# Fitting a nanobody to an entry exclusion protein

The starting design is a 116-residue nanobody that finds no well-defined position on its target, the entry exclusion protein of Zooshikella ganghwensis. All structures and binding outcomes described here come from computation, not measurement.

Target sequence: MSTVVLSGCGNEIPDKNDVKPISWYVEHPEIRKEMIKKCRDNPGEKNPNCTNAIFADYEDYKGPDTEK

Starting design: EVQLVESGGGLVQAGGSLRLSCAASGSISSIKIMGWYRQAPGKQRVVVASITSSGAAPYSNSVKGRFTISRDNAKNTVYLQMNSLKPEDTAVYYCWLWDDDDAFYWGQGTQVTVSS

Predicted starting complex, target first:
Amino acid sequence: MSTVVLSGCGNEIPDKNDVKPISWYVEHPEIRKEMIKKCRDNPGEKNPNCTNAIFADYEDYKGPDTEK
Amino acid sequence: EVQLVESGGGLVQAGGSLRLSCAASGSISSIKIMGWYRQAPGKQRVVVASITSSGAAPYSNSVKGRFTISRDNAKNTVYLQMNSLKPEDTAVYYCWLWDDDDAFYWGQGTQVTVSS
């Protein structure tokens, strides 16, 4: 399998230097799923987005950023 | 180089209990968060519970009051006590770990099947 790293068109999946909060991943479920897949497929990669995306993936998450 | 090994899954009747364990080994820096996530057949993966180094333990509402997460820092091990199990809890349960270097790790998963 090719090891070429491809992002989709544009900047859909945040990289490790572009950390999005939990509330952002709540509002962007398709990108959240792709981020979680990336984190699962790349164990040991340092990326704070992984935790934020995972926390947004609670079925009924009601974190601070969703309290409006 | 962190390895996570889950155990404790199996088949149980509705209303029963199981205790899952996940041991972390390898070159582990300080652990920030450990947790459990599950994937039921035909459904998306969802987080079940997590526990921080300070002991805060958020749960999914679907398991709150029935599941308890705990950790043993000396053994780098997290536990999930699952009580009052329902058929809806049937899933593969994955351990995960987030360390202070912001590295993320998954386990291989353990099957939990709850029959009615």

Residues are numbered sequentially along each chain, not by an antibody scheme. Each round alters the working design, the best so far, and is compared with it.

## Round 1: W98K/F104G

W98K/F104G underperforms the starting design in silico. The binder's CDR3 loop trades two aromatic rings for a charge and a glycine, plausibly losing surface it could bury. Neither design docks reliably, so contacts cannot confirm this.

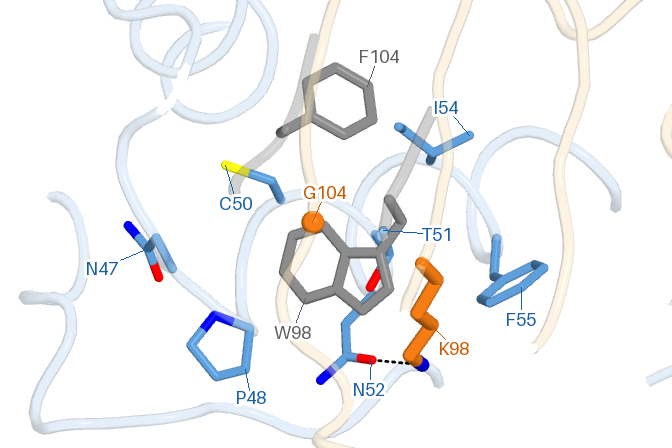
W98K/F104G near target Cys50, Thr51 and Ile54, with old side chains gray, new ones orange and target residues blue. These views use one predicted model apiece and draw its polar contacts as dashes; the text follows the consensus of the predictions, so the two can differ.

## Round 2: W96Y/F104L

W96Y/F104L leaves predicted affinity about the same and is not kept. Both CDR3 side chains shrink but remain largely hydrophobic, and the binder's placement is still uncertain.

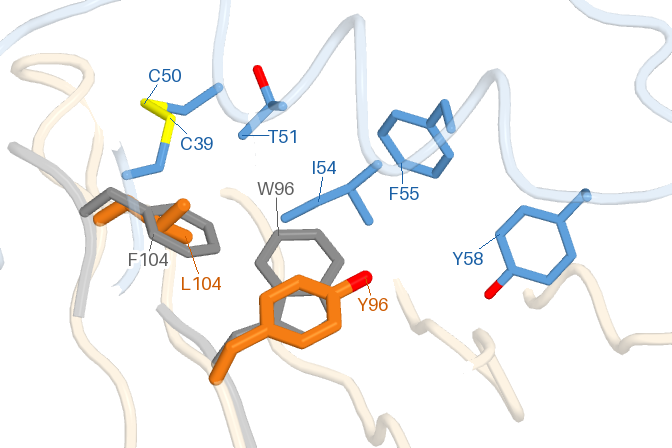
W96Y/F104L near target Cys39, Ile54 and Phe55.

## Round 3: S50A/D102Q

S50A/D102Q scores about level with the starting design, which stays in place. Removing a hydroxyl from CDR2 and a negative charge from CDR3 yields no dependable interface to interpret.

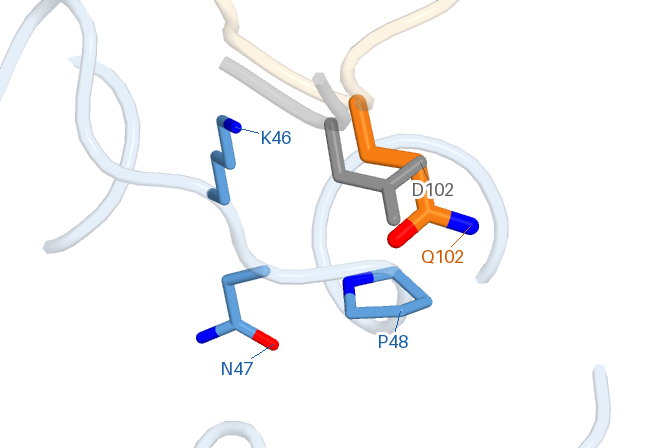
D102Q beside target Lys46, Asn47 and Pro48.

## Round 4: P58K/W98M

P58K/W98M is predicted to bind far better and becomes the working design. A defined pose emerges, with binder Lys58 in CDR2 against target Tyr58 and binder Met98 in CDR3 against the target's helical Thr51. Flexible methionine may fit where tryptophan is too bulky, and replacing proline may relax the CDR2 backbone, but neither change is tested alone.

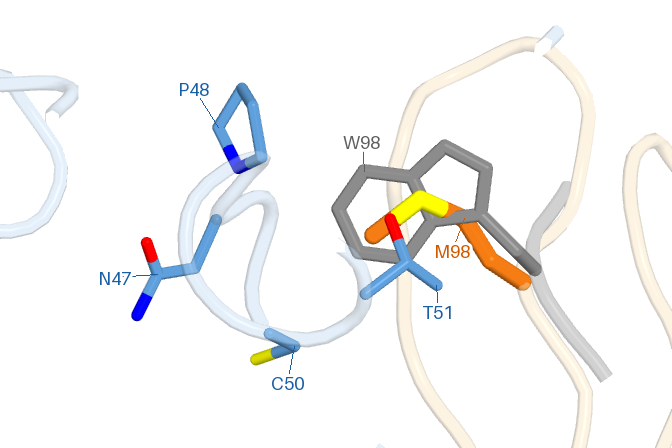
W98M near target Pro48, Cys50 and Thr51.

## Round 5: A103W/F104I

With A103W/F104I, predicted affinity falls sharply, and the defined pose is lost. In the working design, binder Ala103 lies against target Gly44, while binder Phe104 covers target Cys39, Cys50 and Ile54 and pairs its backbone with that of Gly44. Tryptophan may crowd the target loop, and isoleucine may underfill the nonpolar patch.

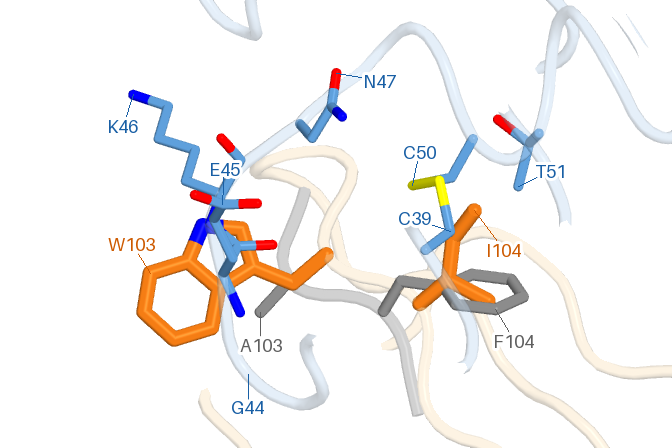
A103W/F104I laid onto the earlier design's pose, near target Cys39, Gly44 and Cys50.

## Round 6: F104V/Y105V

F104V/Y105V scores far below the working design. Binder Val104 keeps the backbone hydrogen bond to target Gly44 but loses the ring's hydrophobic contacts. Binder Val105 only grazes Gly44, where tyrosine rests on both target Pro43 and Gly44. Backbone pairing apparently cannot make up for the missing aromatic surface.

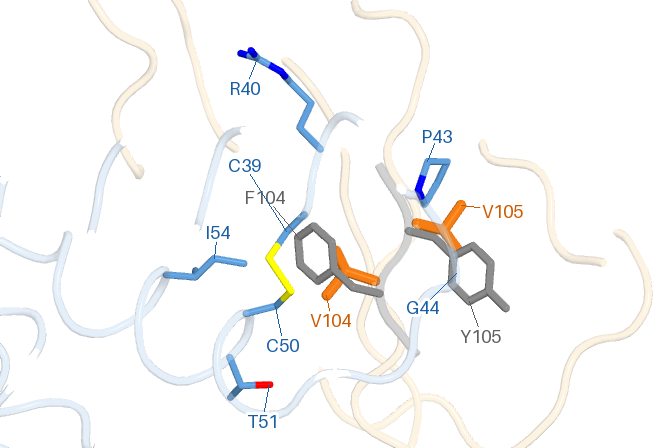
F104V/Y105V near target Cys39, Pro43, Gly44 and Ile54.

## Round 7: I33L/S50H

I33L/S50H is computed to be roughly neutral and is not carried forward. In CDR1, leucine meets target Thr51 and Phe55 just as isoleucine does. Binder His50 preserves serine's contact with Phe55 and its hydrogen bonding to target Tyr58, while adding packing there. Retaining those interactions probably explains the tolerance.

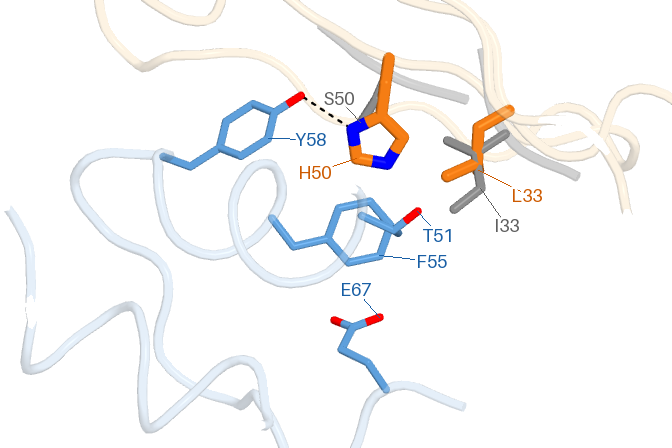
I33L/S50H beside target Thr51, Phe55 and Tyr58.

## Round 8: D102S/Y105H

D102S/Y105H is predicted to bind far worse. Binder Asp102 forms a backbone hydrogen bond with target Asn47 and leans on target Pro48, whereas serine merely skims that loop. Binder His105 likewise retains little of tyrosine's contact with target Pro43 and Gly44. CDR3 seems to loosen at both points.

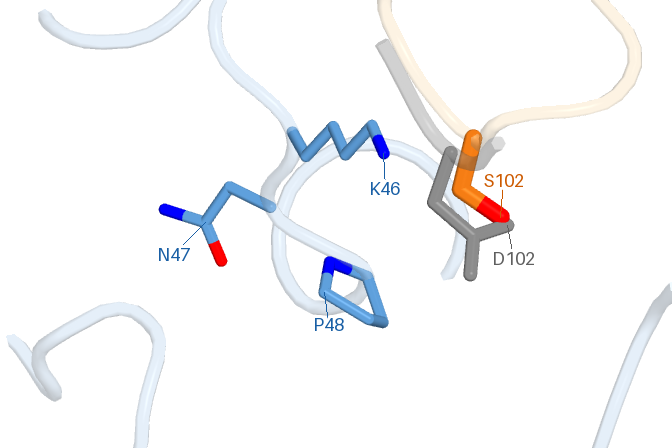
D102S beside target Lys46, Asn47 and Pro48.

## Round 9: S50K/W96D

S50K/W96D underperforms in silico, and the pose shifts. Binder Lys50 touches target Tyr58 without serine's hydrogen bonds, and binder Asp96 scarcely reaches target Ile54, which tryptophan covers. A carboxylate is probably a poor partner for that hydrocarbon surface. A salt bridge from binder Lys64 to target Asp60 also disappears.

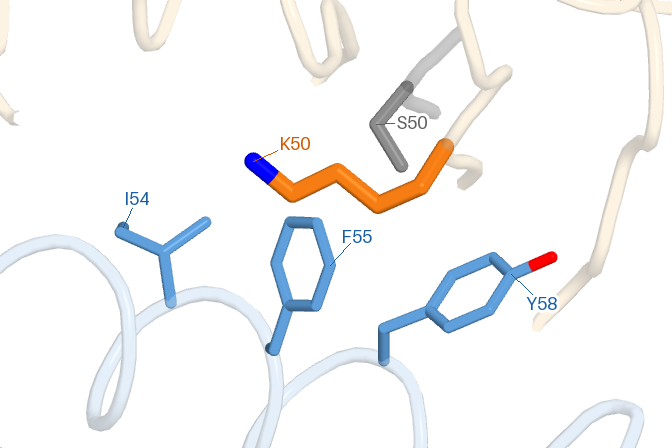
S50K near target Ile54, Phe55 and Tyr58.

## Round 10: K58Y/M98F

K58Y/M98F is computed to be strongly unfavorable. Flexible side chains lying on target Tyr58 and Thr51 give way to rigid rings, and the binder no longer docks reliably. Either ring may be hard to accommodate.

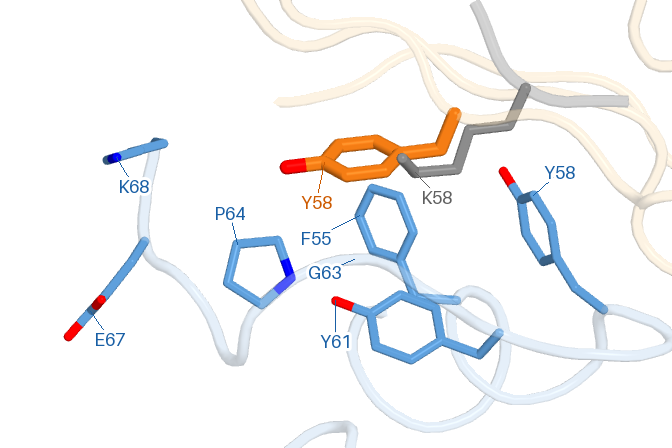
Binder change K58Y near target Tyr58, Tyr61 and Glu67.

## Round 11: I33Y/K58R

With I33Y/K58R, predicted affinity rises, and this becomes the working design. Binder Tyr33 keeps the contacts with target Thr51 and Phe55 and reaches target Glu67, hydrogen bonding to its backbone. Binder Arg58 extends beyond target Tyr58 to Tyr61 and forms a salt bridge with Glu67.

Arginine's flat, charged end suits a site that is both aromatic and acidic. Both changes engage Glu67, however, so the gain cannot be assigned to either alone.

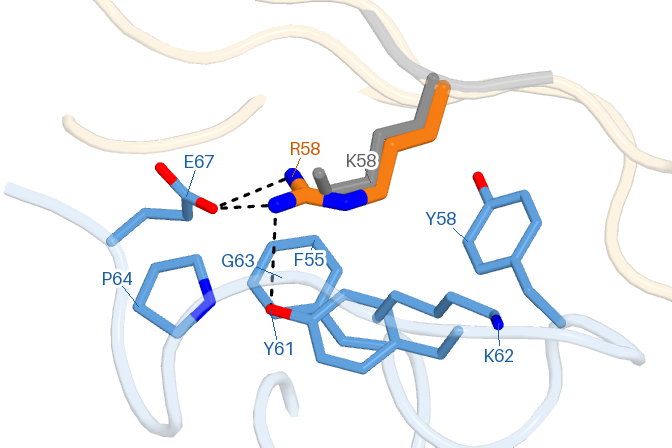
Binder change K58R near target Tyr58, Tyr61 and Glu67.

## Round 12: S53H/F104K

S53H/F104K scores far below the new working design and has no settled pose. Binder Ser53 in CDR2 makes no lasting target contact, so suspicion falls mainly on binder Lys104, which would bring a charge to the nonpolar patch of target Cys39, Cys50 and Ile54. The histidine could still contribute.

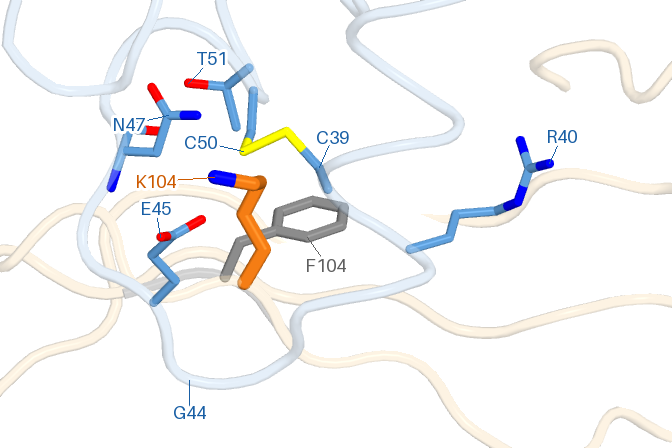
F104K laid onto the earlier design's pose, near target Cys39, Gly44 and Cys50.

## Round 13: S50F/D102S

S50F/D102S underperforms badly in silico. Binder Phe50 gains packing against target Phe55, Tyr58 and Tyr61 but gives up serine's hydrogen bonds, and binder Arg58 loses its salt bridge. Binder Ser102 retains aspartate's contacts this time, which suggests that the trouble lies in CDR2, where the new ring may displace the arginine.

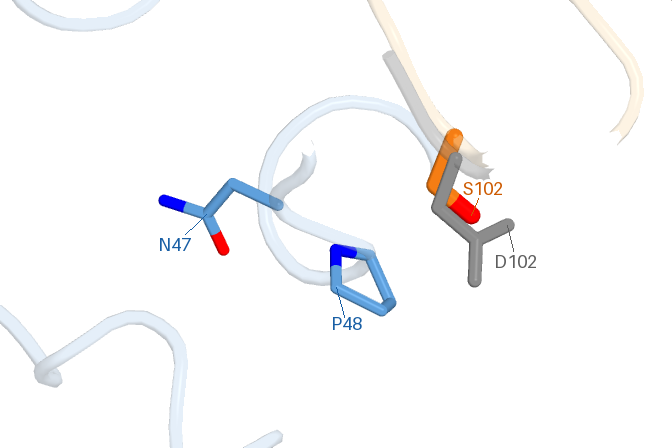
D102S beside target Asn47 and Pro48.

## Round 14: R58K/M98T

R58K/M98T is predicted to bind worse. Binder Lys58 keeps the positive charge but contacts only target Tyr58, losing Tyr61 and the Glu67 salt bridge. Binder Thr98 just brushes target Thr51, where methionine spans Pro48 and Thr51. Reach appears to matter at both positions.

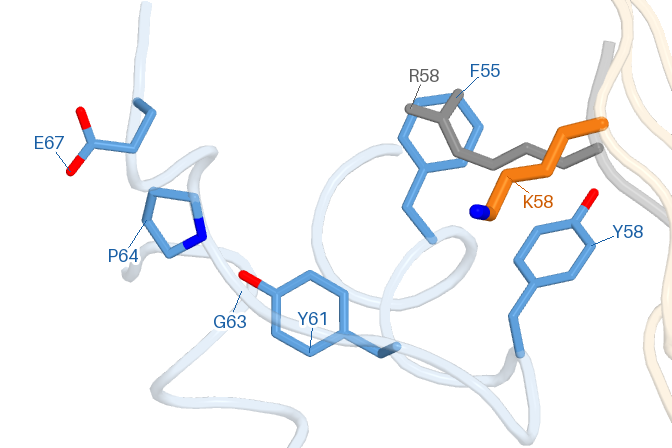
Binder change R58K near target Tyr58, Tyr61 and Glu67.

## Round 15: Y33F/T52S

Y33F/T52S scores on a par with the working design and is not adopted. Binder Phe33 loses the hydrogen bond to target Glu67 but keeps tyrosine's packing and adds target Lys68. Binder position 52, in CDR2, stays peripheral. The ring at position 33 thus seems more important than its hydroxyl.

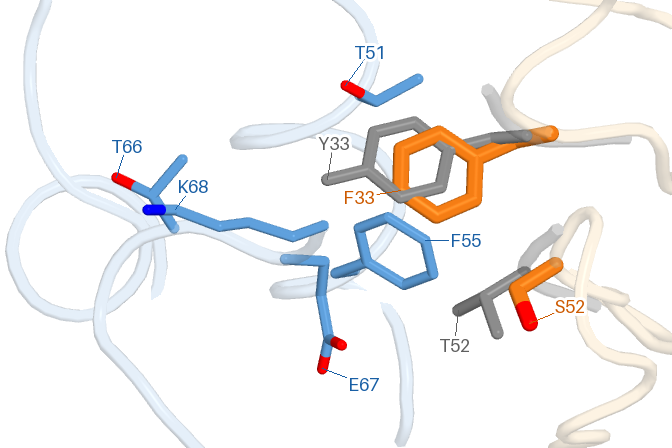
Y33F/T52S near target Phe55, Glu67 and Lys68.

## Round 16: Y33Q/Y105F

For Y33Q/Y105F, predicted affinity falls steeply. Binder Gln33 holds target Phe55 but loses Thr51 and Glu67, while binder Phe105 holds target Gly44 but loses Pro43. The pose shifts, and binder Ser50 no longer hydrogen bonds to target Tyr58, so the cost may extend beyond the changed sites.

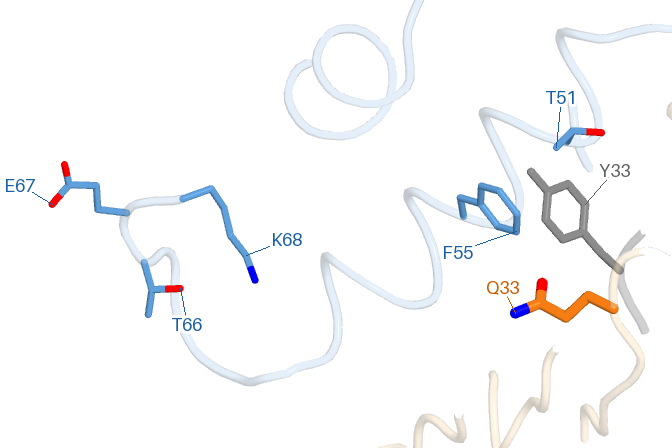
Y33Q near target Thr51, Phe55 and Glu67.

## Round 17: Y33I/M98F

Y33I/M98F is computed to be highly unfavorable. Binder Ile33 retains only target Phe55, and binder Phe98 leaves target Pro48 to lie on Cys50, Thr51 and Ile54. Binder Trp96 loses Thr51, and binder Phe104 loses its backbone hydrogen bond to target Glu45. The new ring may disturb its neighbors, although the smaller residue at position 33 could also be responsible.

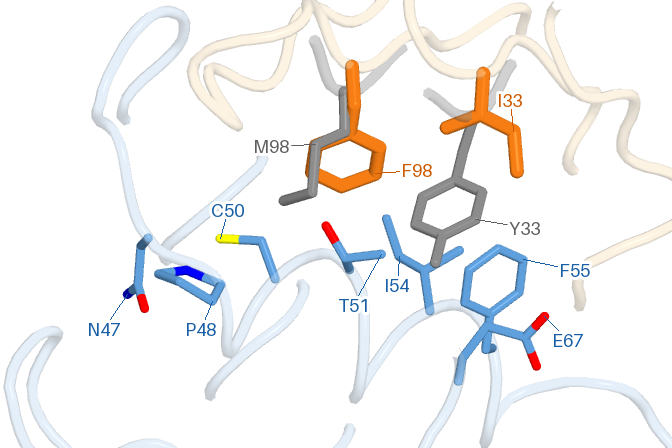
Y33I/M98F near target Pro48, Thr51, Ile54 and Phe55.

## Round 18: R58Y/F104I

R58Y/F104I is predicted to bind much worse, in a shifted pose. The binder's new tyrosine touches target Tyr58 and hydrogen bonds to the backbone of target Glu59, but cannot replace the salt bridge. Binder Ile104 reaches target Ile54 but neither cysteine, consistent with a branched side chain covering less of the patch than a ring.

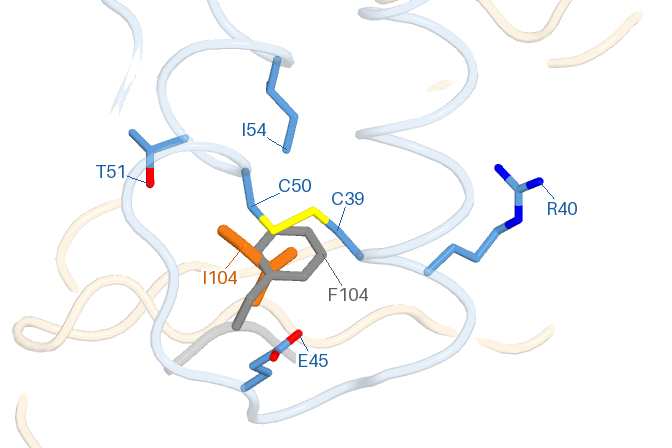
F104I near target Cys39, Cys50 and Ile54.

## Round 19: S50E/D101R

S50E/D101R scores far below the working design. Binder Glu50 keeps hydrogen bonding to target Tyr58, yet binder Arg58 loses its salt bridge to target Glu67, perhaps because the new carboxylate competes for it. In CDR3, Asp101 rests against target Lys46, whereas arginine hardly meets it, plausibly through charge repulsion.

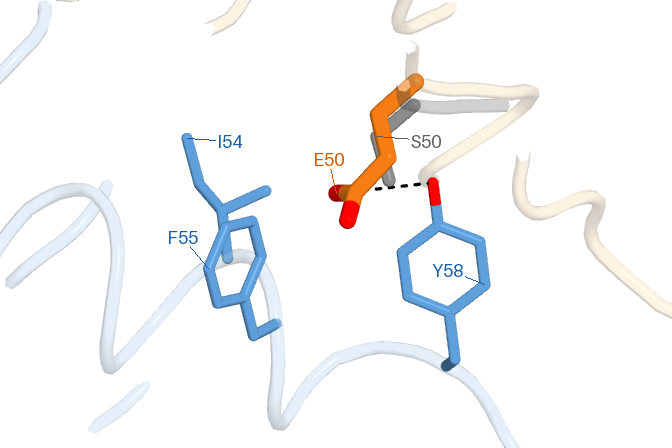
S50E near target Ile54, Phe55 and Tyr58.

## What this target wants from a binder

The best design overall is I33Y/P58R/W98M, built in rounds 4 and 11. It is predicted to bind far better than the starting design, with moderate confidence in the modelled interface.

Final design: EVQLVESGGGLVQAGGSLRLSCAASGSISSIKYMGWYRQAPGKQRVVVASITSSGAARYSNSVKGRFTISRDNAKNTVYLQMNSLKPEDTAVYYCWLMDDDDAFYWGQGTQVTVSS

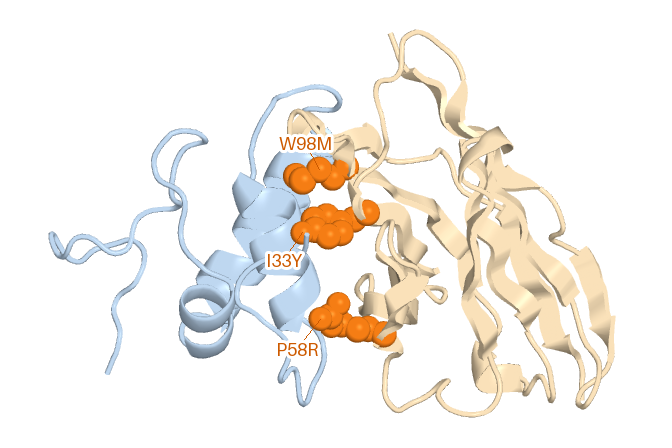
The final complex, with the target pale blue, the binder pale orange and side chains that differ from the start as orange spheres.

The predictions favor a CDR3 that combines hydrophobic coverage with backbone pairing. Binder Phe104 covers target Cys39, Cys50 and Ile54, binder Trp96 lies across target Thr51 and Ile54, and the binder's flexible Met98 fits against target Pro48 and Thr51. The binder stretch from Asp101 to Tyr105 follows the target from Pro43 to Pro48, with backbone hydrogen bonds from positions 102 and 104, a small side chain at 103 and tyrosine at 105.

In the binder's other loops, they favor an aromatic ring at 33, an uncharged hydrogen-bonding residue at 50 facing target Tyr58, and arginine at 58 to reach target Tyr61 and Glu67. Framework residues add untested support, including a hydrogen bond from binder Tyr37 to target Asp57.

They disfavor small, branched or charged replacements for binder Phe104, rings or threonine at 98, tyrosine at 58, charge or phenylalanine at 50, aspartate at 96 and arginine at 101. Because the changes come in pairs, each single-position preference remains an inference.